The target is nucleoid-associated protein KTR9_0362, from Actinomycetes.

Target sequence: MAGLLAQAQQMQEKLLSAQNEIAATEVVGSAGNGLVTVTGNGTGEVTAVTIDPKVVDPDDVETLQDLLLGALADLSEKREQLASEKMGPLAGGLGGGLPGLGG

Starting antibody Fv, numbered sequentially along each chain: VH: EVQLVQSGAEVKKPGESLKISCKGSGYRFNIERIGWVRQMPGKGLEWMGIINTKKDETRYSPSFQGQVTISADKSISTAYLQWSSLKASDTAMYYCARLLRLRGSYPFWGQGTLVTVSS VL: DIVMTQSPDSLAVSLGERATINCKSSQSLYDSDYNINLLAWYQQKPGQPPKLLIYWASTRASGVPDRFSGSGSGTDFTLTISSLQAEDVAVYYCQQGYSGPLTFGQGTKVEIK

Backbone model:
Amino acid sequence: MAGLLAQAQQMQEKLLSAQNEIAATEVVGSAGNGLVTVTGNGTGEVTAVTIDPKVVDPDDVETLQDLLLGALADLSEKREQLASEKMGPLAGGLGGGLPGLGG
Amino acid sequence: EVQLVQSGAEVKKPGESLKISCKGSGYRFNIERIGWVRQMPGKGLEWMGIINTKKDETRYSPSFQGQVTISADKSISTAYLQWSSLKASDTAMYYCARLLRLRGSYPFWGQGTLVTVSS
Amino acid sequence: DIVMTQSPDSLAVSLGERATINCKSSQSLYDSDYNINLLAWYQQKPGQPPKLLIYWASTRASGVPDRFSGSGSGTDFTLTISSLQAEDVAVYYCQQGYSGPLTFGQGTKVEIK
Repeated sequence: MAGLLAQAQQMQEKLLSAQNEIAATEVVGSAGNGLVTVTGNGTGEVTAVTIDPKVVDPDDVETLQDLLLGALADLSEKREQLASEKMGPLAGGLGGGLPGLGG
Repeated sequence: EVQLVQSGAEVKKPGESLKISCKGSGYRFNIERIGWVRQMPGKGLEWMGIINTKKDETRYSPSFQGQVTISADKSISTAYLQWSSLKASDTAMYYCARLLRLRGSYPFWGQGTLVTVSS
Repeated sequence: DIVMTQSPDSLAVSLGERATINCKSSQSLYDSDYNINLLAWYQQKPGQPPKLLIYWASTRASGVPDRFSGSGSGTDFTLTISSLQAEDVAVYYCQQGYSGPLTFGQGTKVEIK
């Protein structure tokens, strides 16, 4: 009984540590070789956008839109990679689930 | 959605005139730089020319200079390609496309207008 | 005028295999102010208008599958289809956007072997 509780507490601490690490990590998505960048944390919050003035053109809004979509997609991909790297080892342990959670 | 809609297919005789159209539609669409591209049956893409309606400028490929007229009416978001006297060798598919200045390329194309010129 | 030359004129590739198309321009397409190469790739299927795949030599247009990639700079450019699919049977064109008149390569027909 006490041994199972200690194991559950250790697993919970590792999960919280991984989640906090993900949330604290800055991730940058980019497009057009850096002409547009989008910065966020590992939980998906977007905190900054940079746009090179050279791609701000009222006669070609579509290219800026495409670069923004690309930067956001790149951010999302890098965020998924971060989560996989931090949660992958824990998911292997969690493959049996937390005691009592079933799964 | 940004669209370029071209006028319908044409069957003409040599010597007749023709004006085909390319109408832009969609949220915040503009026709500032519309190019025309010919594709002869079974052949590649040939750049004919481009109109820049903001600068009121038209440029032609040397092969098409004096052979066609490119024009536009901004009030109805429409570009035109015009022949004063068609030849049998003008039989082809004609595309309009919108140039994006920063890309130097054509991400938006009309569906094409087939022009057939025969006796 | 900038002359665009593609090679090969046609190629046959087995499903799932790599297809490689080359494009050479008669002068450099590099714009130092933007640090980009003004080279585009298009796909055209029978009875359809061309579809933009790649711009700035290596930037995929929105909605284009990851198997399409562009590379190269200056005067030498490559379109690669990493794993050919049945729907990729088409004619492919390069196009320079550096200087008017904007010109196309002669096209490369890609077929299933």

Every structure and binding outcome described here comes from computational prediction, with nothing measured.

## Mutant 1: light-chain Y34F and Y55D

Q: Light-chain Tyr34 rests against target Lys54, and light-chain Tyr55 hydrogen-bonds to target Asp66. What happens with Y34F and Y55D together?

A: Predicted binding is weaker, and the complex cannot be modelled with confidence. An aspartate facing target Asp66 could be repelled, though either edit may be responsible. The starting design remains the running best.

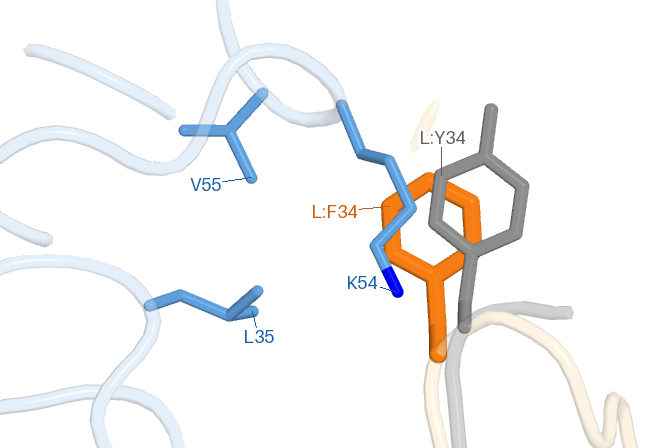
Light-chain Y34F near target Leu35, Lys54 and Val55, with the old side chain gray, the new one orange and the target's residues blue. Only one of the repeated predictions is pictured each time, with dashes for its possible hydrogen bonds; the text goes by what most predictions agree on, which may be fewer bonds.

## Mutant 2: heavy-chain R103M

Q: Heavy-chain Arg103, in CDR-H3, hydrogen-bonds to target Thr63 and lies against both Thr63 and Asp66. How does R103M fare?

A: Predicted binding is greatly improved, making this the running best. Methionine gives up the hydrogen bond but still covers both residues. Light-chain Tyr55 now reaches target Leu67, while light-chain Ser62 adds a hydrogen bond to target Asp66 and contact with Leu69. A flexible, uncharged side chain may let the light chain settle closer to this helix.

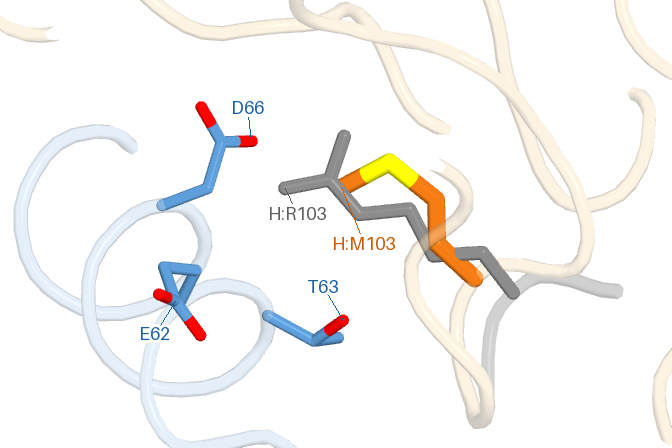
Heavy-chain R103M beside target Glu62, Thr63 and Asp66.

## Mutant 3: heavy-chain R101V and F108E

Q: In CDR-H3, Arg101 makes a salt bridge to target Asp57 and a backbone hydrogen bond to Asp60, while Phe108 grazes target Glu62. What do R101V and F108E do?

A: The modelled interaction gets much weaker, with no reliable pose. Removing a positive charge and adding a negative one probably both clash with the needs of this acidic surface. Neither edit is kept.

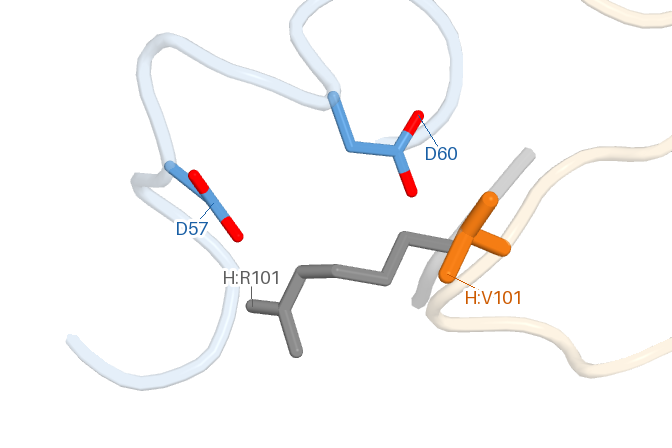
Heavy-chain R101V with target Asp57 and Asp60.

## Mutant 4: heavy-chain Y27V and L100I

Q: Heavy-chain Tyr27, in CDR-H1, brushes target Gln65, and Leu100, in CDR-H3, sits against target Glu62. What follows from Y27V and L100I?

A: The pair is predicted to be deleterious and is dropped. Val27 has no lasting contact, and Ile100 still meets target Glu62. However, heavy-chain Lys- or Arg-style anchoring nearby loosens: Arg101 loses its backbone bond to target Asp60, and Leu102 leaves target Val55 and Asp57. Isoleucine's branching might shift the loop, but its effect is not isolated.

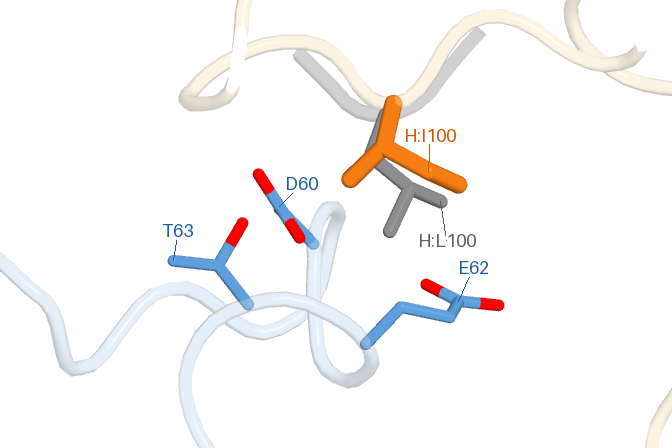
Heavy-chain L100I among target Asp60, Glu62 and Thr63.

## Mutant 5: heavy-chain R98K

Q: Heavy-chain Arg98, at the base of CDR-H3, forms a salt bridge with target Glu62. What is the effect of R98K?

A: Predicted binding is essentially unchanged, and the running best stands. The shorter lysine only skims target Glu62, while heavy-chain Phe108 moves against it. The salt bridge seems dispensable, at least when the positive charge stays.

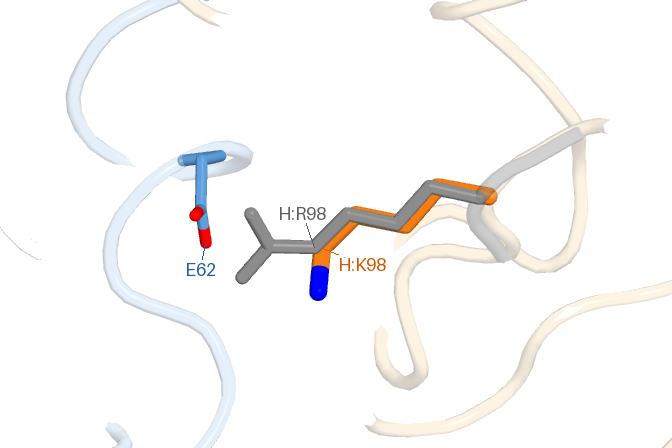
Heavy-chain R98K facing target Glu62.

## Mutant 6: light-chain T59Y

Q: Light-chain Thr59, in CDR-L2, lightly contacts target Gly32 and Leu67. How does T59Y compare?

A: Predicted binding is sharply reduced, so threonine stays. Tyrosine makes only glancing contact with target Ala31 and Gly32. Heavy-chain Met103 and light-chain Tyr55 and Ser62 lose their packing against target Asp66, Leu67 and Leu69, respectively. The large ring probably props the antibody away from the helix.

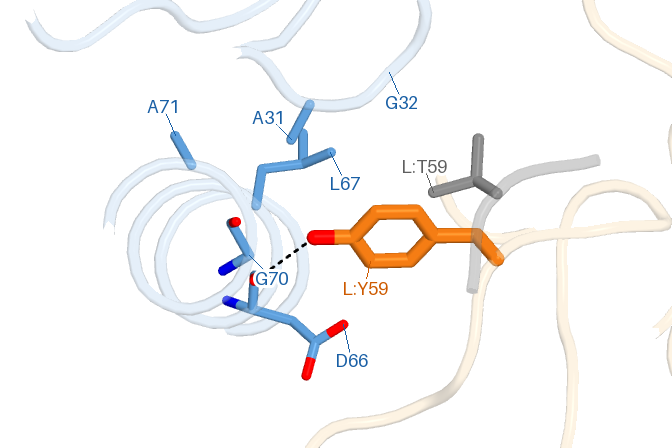
Light-chain T59Y near target Ala31, Gly32, Asp66 and Leu67.

## Mutant 7: heavy-chain Y27H and light-chain Y34L

Q: Heavy-chain Tyr27 just reaches target Gln65, and light-chain Tyr34, in CDR-L1, leans on target Lys54. What about Y27H with Y34L?

A: The combination is predicted to be neutral and is not carried forward. His27 makes no persistent contact, while Leu34 takes over the packing against target Lys54. That lysine's hydrocarbon stem apparently accepts a nonaromatic partner.

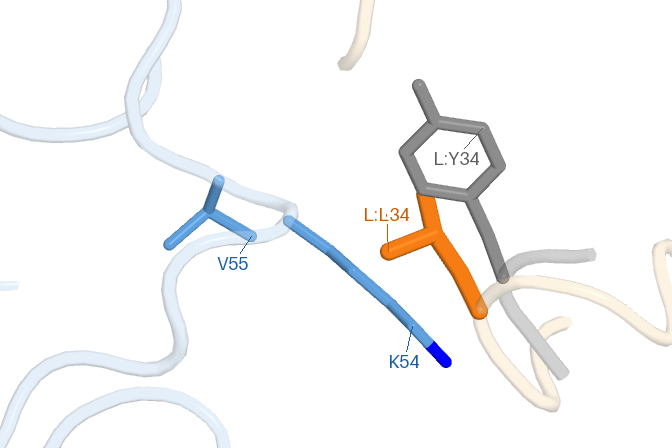
Light-chain Y34L beside target Lys54 and Val55.

## Mutant 8: heavy-chain L102Q and light-chain S62N

Q: Heavy-chain Leu102 nestles among target Val55, Asp57, Asp60 and Thr63, with a backbone hydrogen bond to Asp60. Light-chain Ser62, in CDR-L2, hydrogen-bonds to target Asp66 and touches Leu69. What comes of L102Q and S62N?

A: This mutant is far inferior by the predicted score and is discarded. Gln102 gains a hydrogen bond to the backbone of target Asp60 but loses Asp57. Asn62 keeps only its backbone bond to target Asp66, plus the Leu69 contact. A polar amide in leucine's niche and the loss of serine's hydroxyl are both plausible costs.

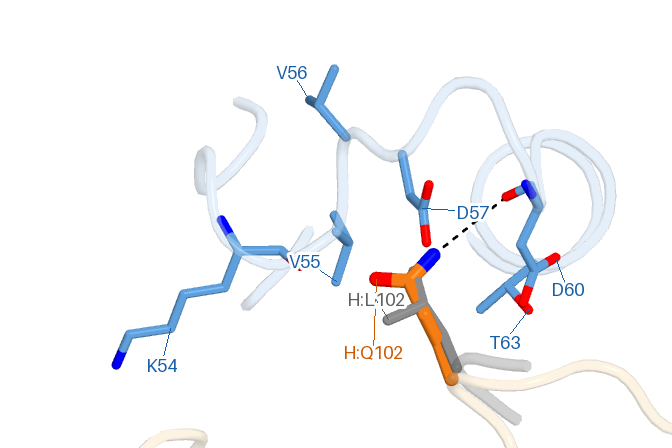
Heavy-chain L102Q among target Val55, Asp57, Asp60 and Thr63.

## Mutant 9: heavy-chain R101K and light-chain A61R

Q: Heavy-chain Arg101 pairs with target Asp57 and bonds through its backbone to Asp60. Light-chain Ala61, in CDR-L2, grazes target Asp66. How do R101K and A61R perform?

A: Predicted binding is stronger, and both edits enter the running best. Lys101 keeps the backbone bond and forms salt bridges with both target Asp57 and Asp59. Arg61 remains at the fringe of target Asp66. The extra salt bridge and the added positive charge could each contribute.

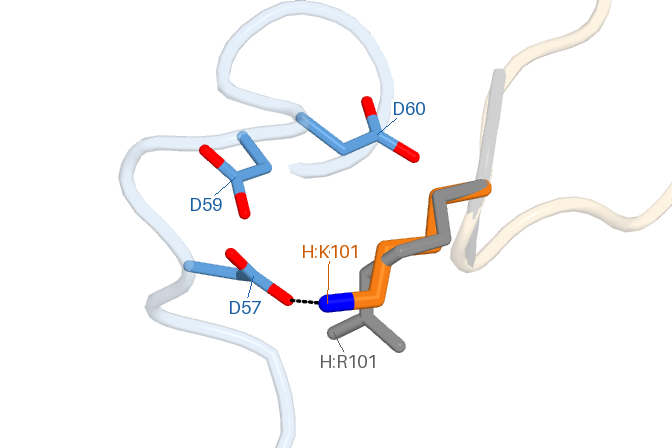
Heavy-chain R101K with target Asp57, Asp59 and Asp60.

## Mutant 10: heavy-chain G104K and light-chain I36F

Q: Heavy-chain Gly104, in CDR-H3, has no regular target contact, and light-chain Ile36, in CDR-L1, only brushes target Leu35. What do G104K and I36F bring?

A: The modelled interaction gets stronger, giving a new running best. Phe36 lies against target Leu35 and Lys54, and light-chain Tyr34 replaces light-chain Asp33 as the backbone hydrogen-bond partner of Lys54. Lys104 stays clear of the target. The ring probably fills space better, although lysine could help through its charge or the loop's shape.

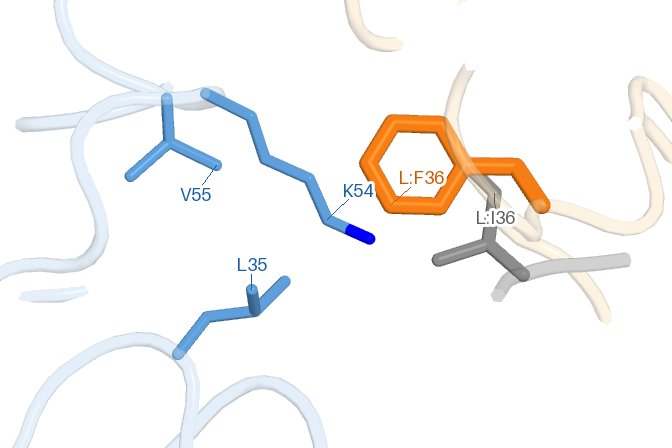
Light-chain I36F beside target Leu35, Lys54 and Val55.

## Mutant 11: heavy-chain R33K and L100I

Q: Heavy-chain Arg33, in CDR-H1, skims target Asp59, while heavy-chain Leu100 contacts target Glu62. What happens with R33K and L100I?

A: Predicted binding is about the same, and neither edit is adopted. Lys33 has no stable contact, and Ile100 stays against target Glu62. Much as in mutant 4, heavy-chain Lys101 loses its backbone bond to target Asp60, and Leu102 loses target Asp57. Isoleucine may well nudge the loop, but the contacts do not explain why the outcomes differ.

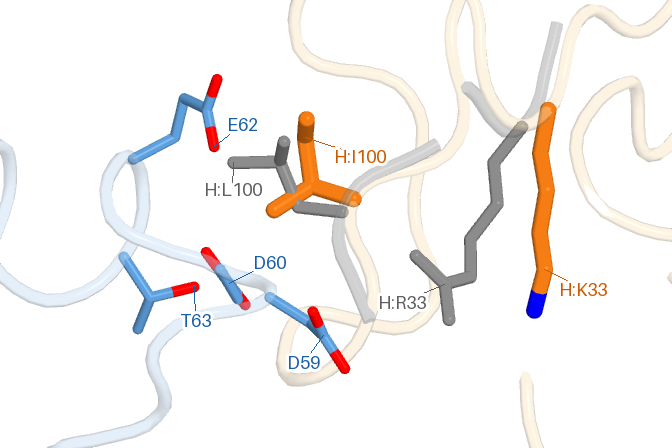
Heavy-chain L100I and R33K near target Asp59, Asp60, Glu62 and Thr63.

## Mutant 12: light-chain Y55R

Q: Light-chain Tyr55, a framework residue, rests against target Asp66 and hydrogen-bonds to it. What does Y55R do?

A: The edit is predicted to be strongly deleterious, and no trustworthy pose emerges. Although arginine complements aspartate in charge, it probably cannot reproduce the fit of tyrosine's ring and hydroxyl. Tyr55 is retained.

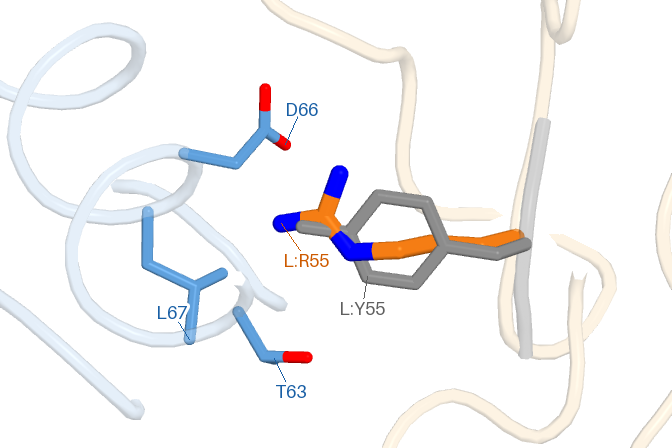
Light-chain Y55R, laid onto the earlier design's pose, with target Thr63, Asp66 and Leu67.

## Mutant 13: heavy-chain E32G

Q: Heavy-chain Glu32, in CDR-H1, sits close to the similarly charged target Asp59. How does E32G fare?

A: Predicted binding hardly changes, so the running best keeps Glu32. Glycine makes no consistent contact, and light-chain Thr59 slips off target Gly32. Any repulsion may be mild, or its relief offset by a floppier loop.

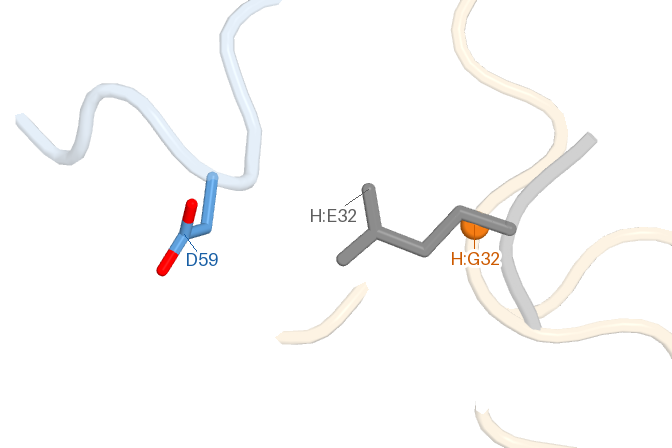
Heavy-chain E32G near target Asp59.

## Mutant 14: heavy-chain R98Y and light-chain Y55R

Q: Heavy-chain Arg98 forms a salt bridge with target Glu62, and light-chain Tyr55 both touches and hydrogen-bonds to target Asp66. What results from R98Y with Y55R?

A: Predicted binding is much weaker, and the pair is set aside. Arg55 does form a salt bridge with target Asp66, but Tyr98 has no steady partner. Light-chain Phe36 and Ser58 also lose target Lys54 and Asn33, respectively. Since Y55R is predicted to be very costly alone, it could explain the drop without R98Y.

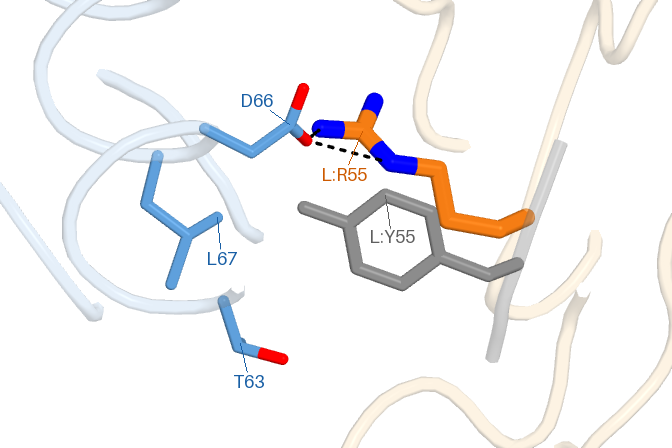
Light-chain Y55R beside target Thr63, Asp66 and Leu67.

## Mutant 15: heavy-chain K101R and light-chain R61E

Q: Heavy-chain Lys101 bridges target Asp57 and Asp59, while light-chain Arg61 lies at the edge of target Asp66. What is the effect of K101R and R61E?

A: Predicted binding is reduced, and the running best is unaltered. Arg101 keeps the salt bridge to target Asp57 but misses Asp59, and Glu61 brings a negative charge near target Asp66. Both changes plausibly worsen the charge match.

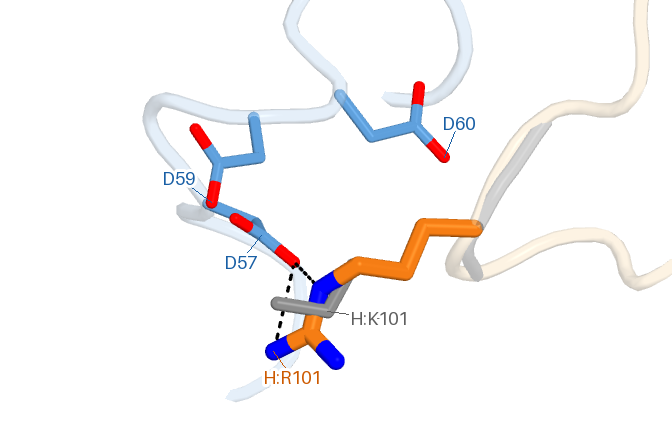
Heavy-chain K101R with target Asp57, Asp59 and Asp60.

## What the predictions favor

The best design overall is mutant 10, carrying heavy-chain R101K, R103M and G104K and light-chain I36F and A61R. Its modelled interface is confident, and its predicted binding is far stronger than the starting design's.

Final sequence: VH: EVQLVQSGAEVKKPGESLKISCKGSGYRFNIERIGWVRQMPGKGLEWMGIINTKKDETRYSPSFQGQVTISADKSISTAYLQWSSLKASDTAMYYCARLLKLMKSYPFWGQGTLVTVSS VL: DIVMTQSPDSLAVSLGERATINCKSSQSLYDSDYNFNLLAWYQQKPGQPPKLLIYWASTRRSGVPDRFSGSGSGTDFTLTISSLQAEDVAVYYCQQGYSGPLTFGQGTKVEIK

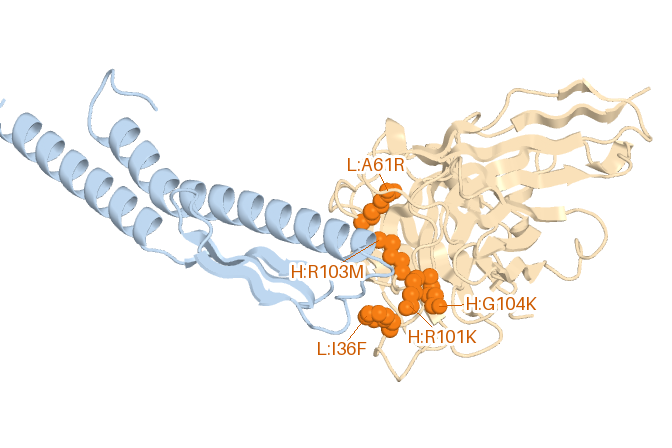
The whole final complex, with the target pale blue, the binder pale orange and side chains that differ from the start as orange spheres.

Along the target's acidic stretch from Asp57 to Glu62, the predictions favor positive side chains: heavy-chain Lys101 and Lys54, with arginine or lysine at heavy-chain 98. They also favor nonpolar packing, from heavy-chain Leu102 near target Val55 and Thr63, and from heavy-chain Met103, the one gain traced to a single edit, over target Thr63 and Asp66.

On the light chain, the preferred arrangement sets Phe36 and Trp56 against target Leu35, with the hydroxyls of Tyr55 and Ser62 bonding to target Asp66. The predictions argue against a bulky ring at light-chain 59 and against replacing light-chain Tyr55, even for a salt bridge. Less certainly, since these edits come in pairs, they disfavor a polar residue at heavy-chain 102 and new acidic side chains facing target Glu62 or Asp66.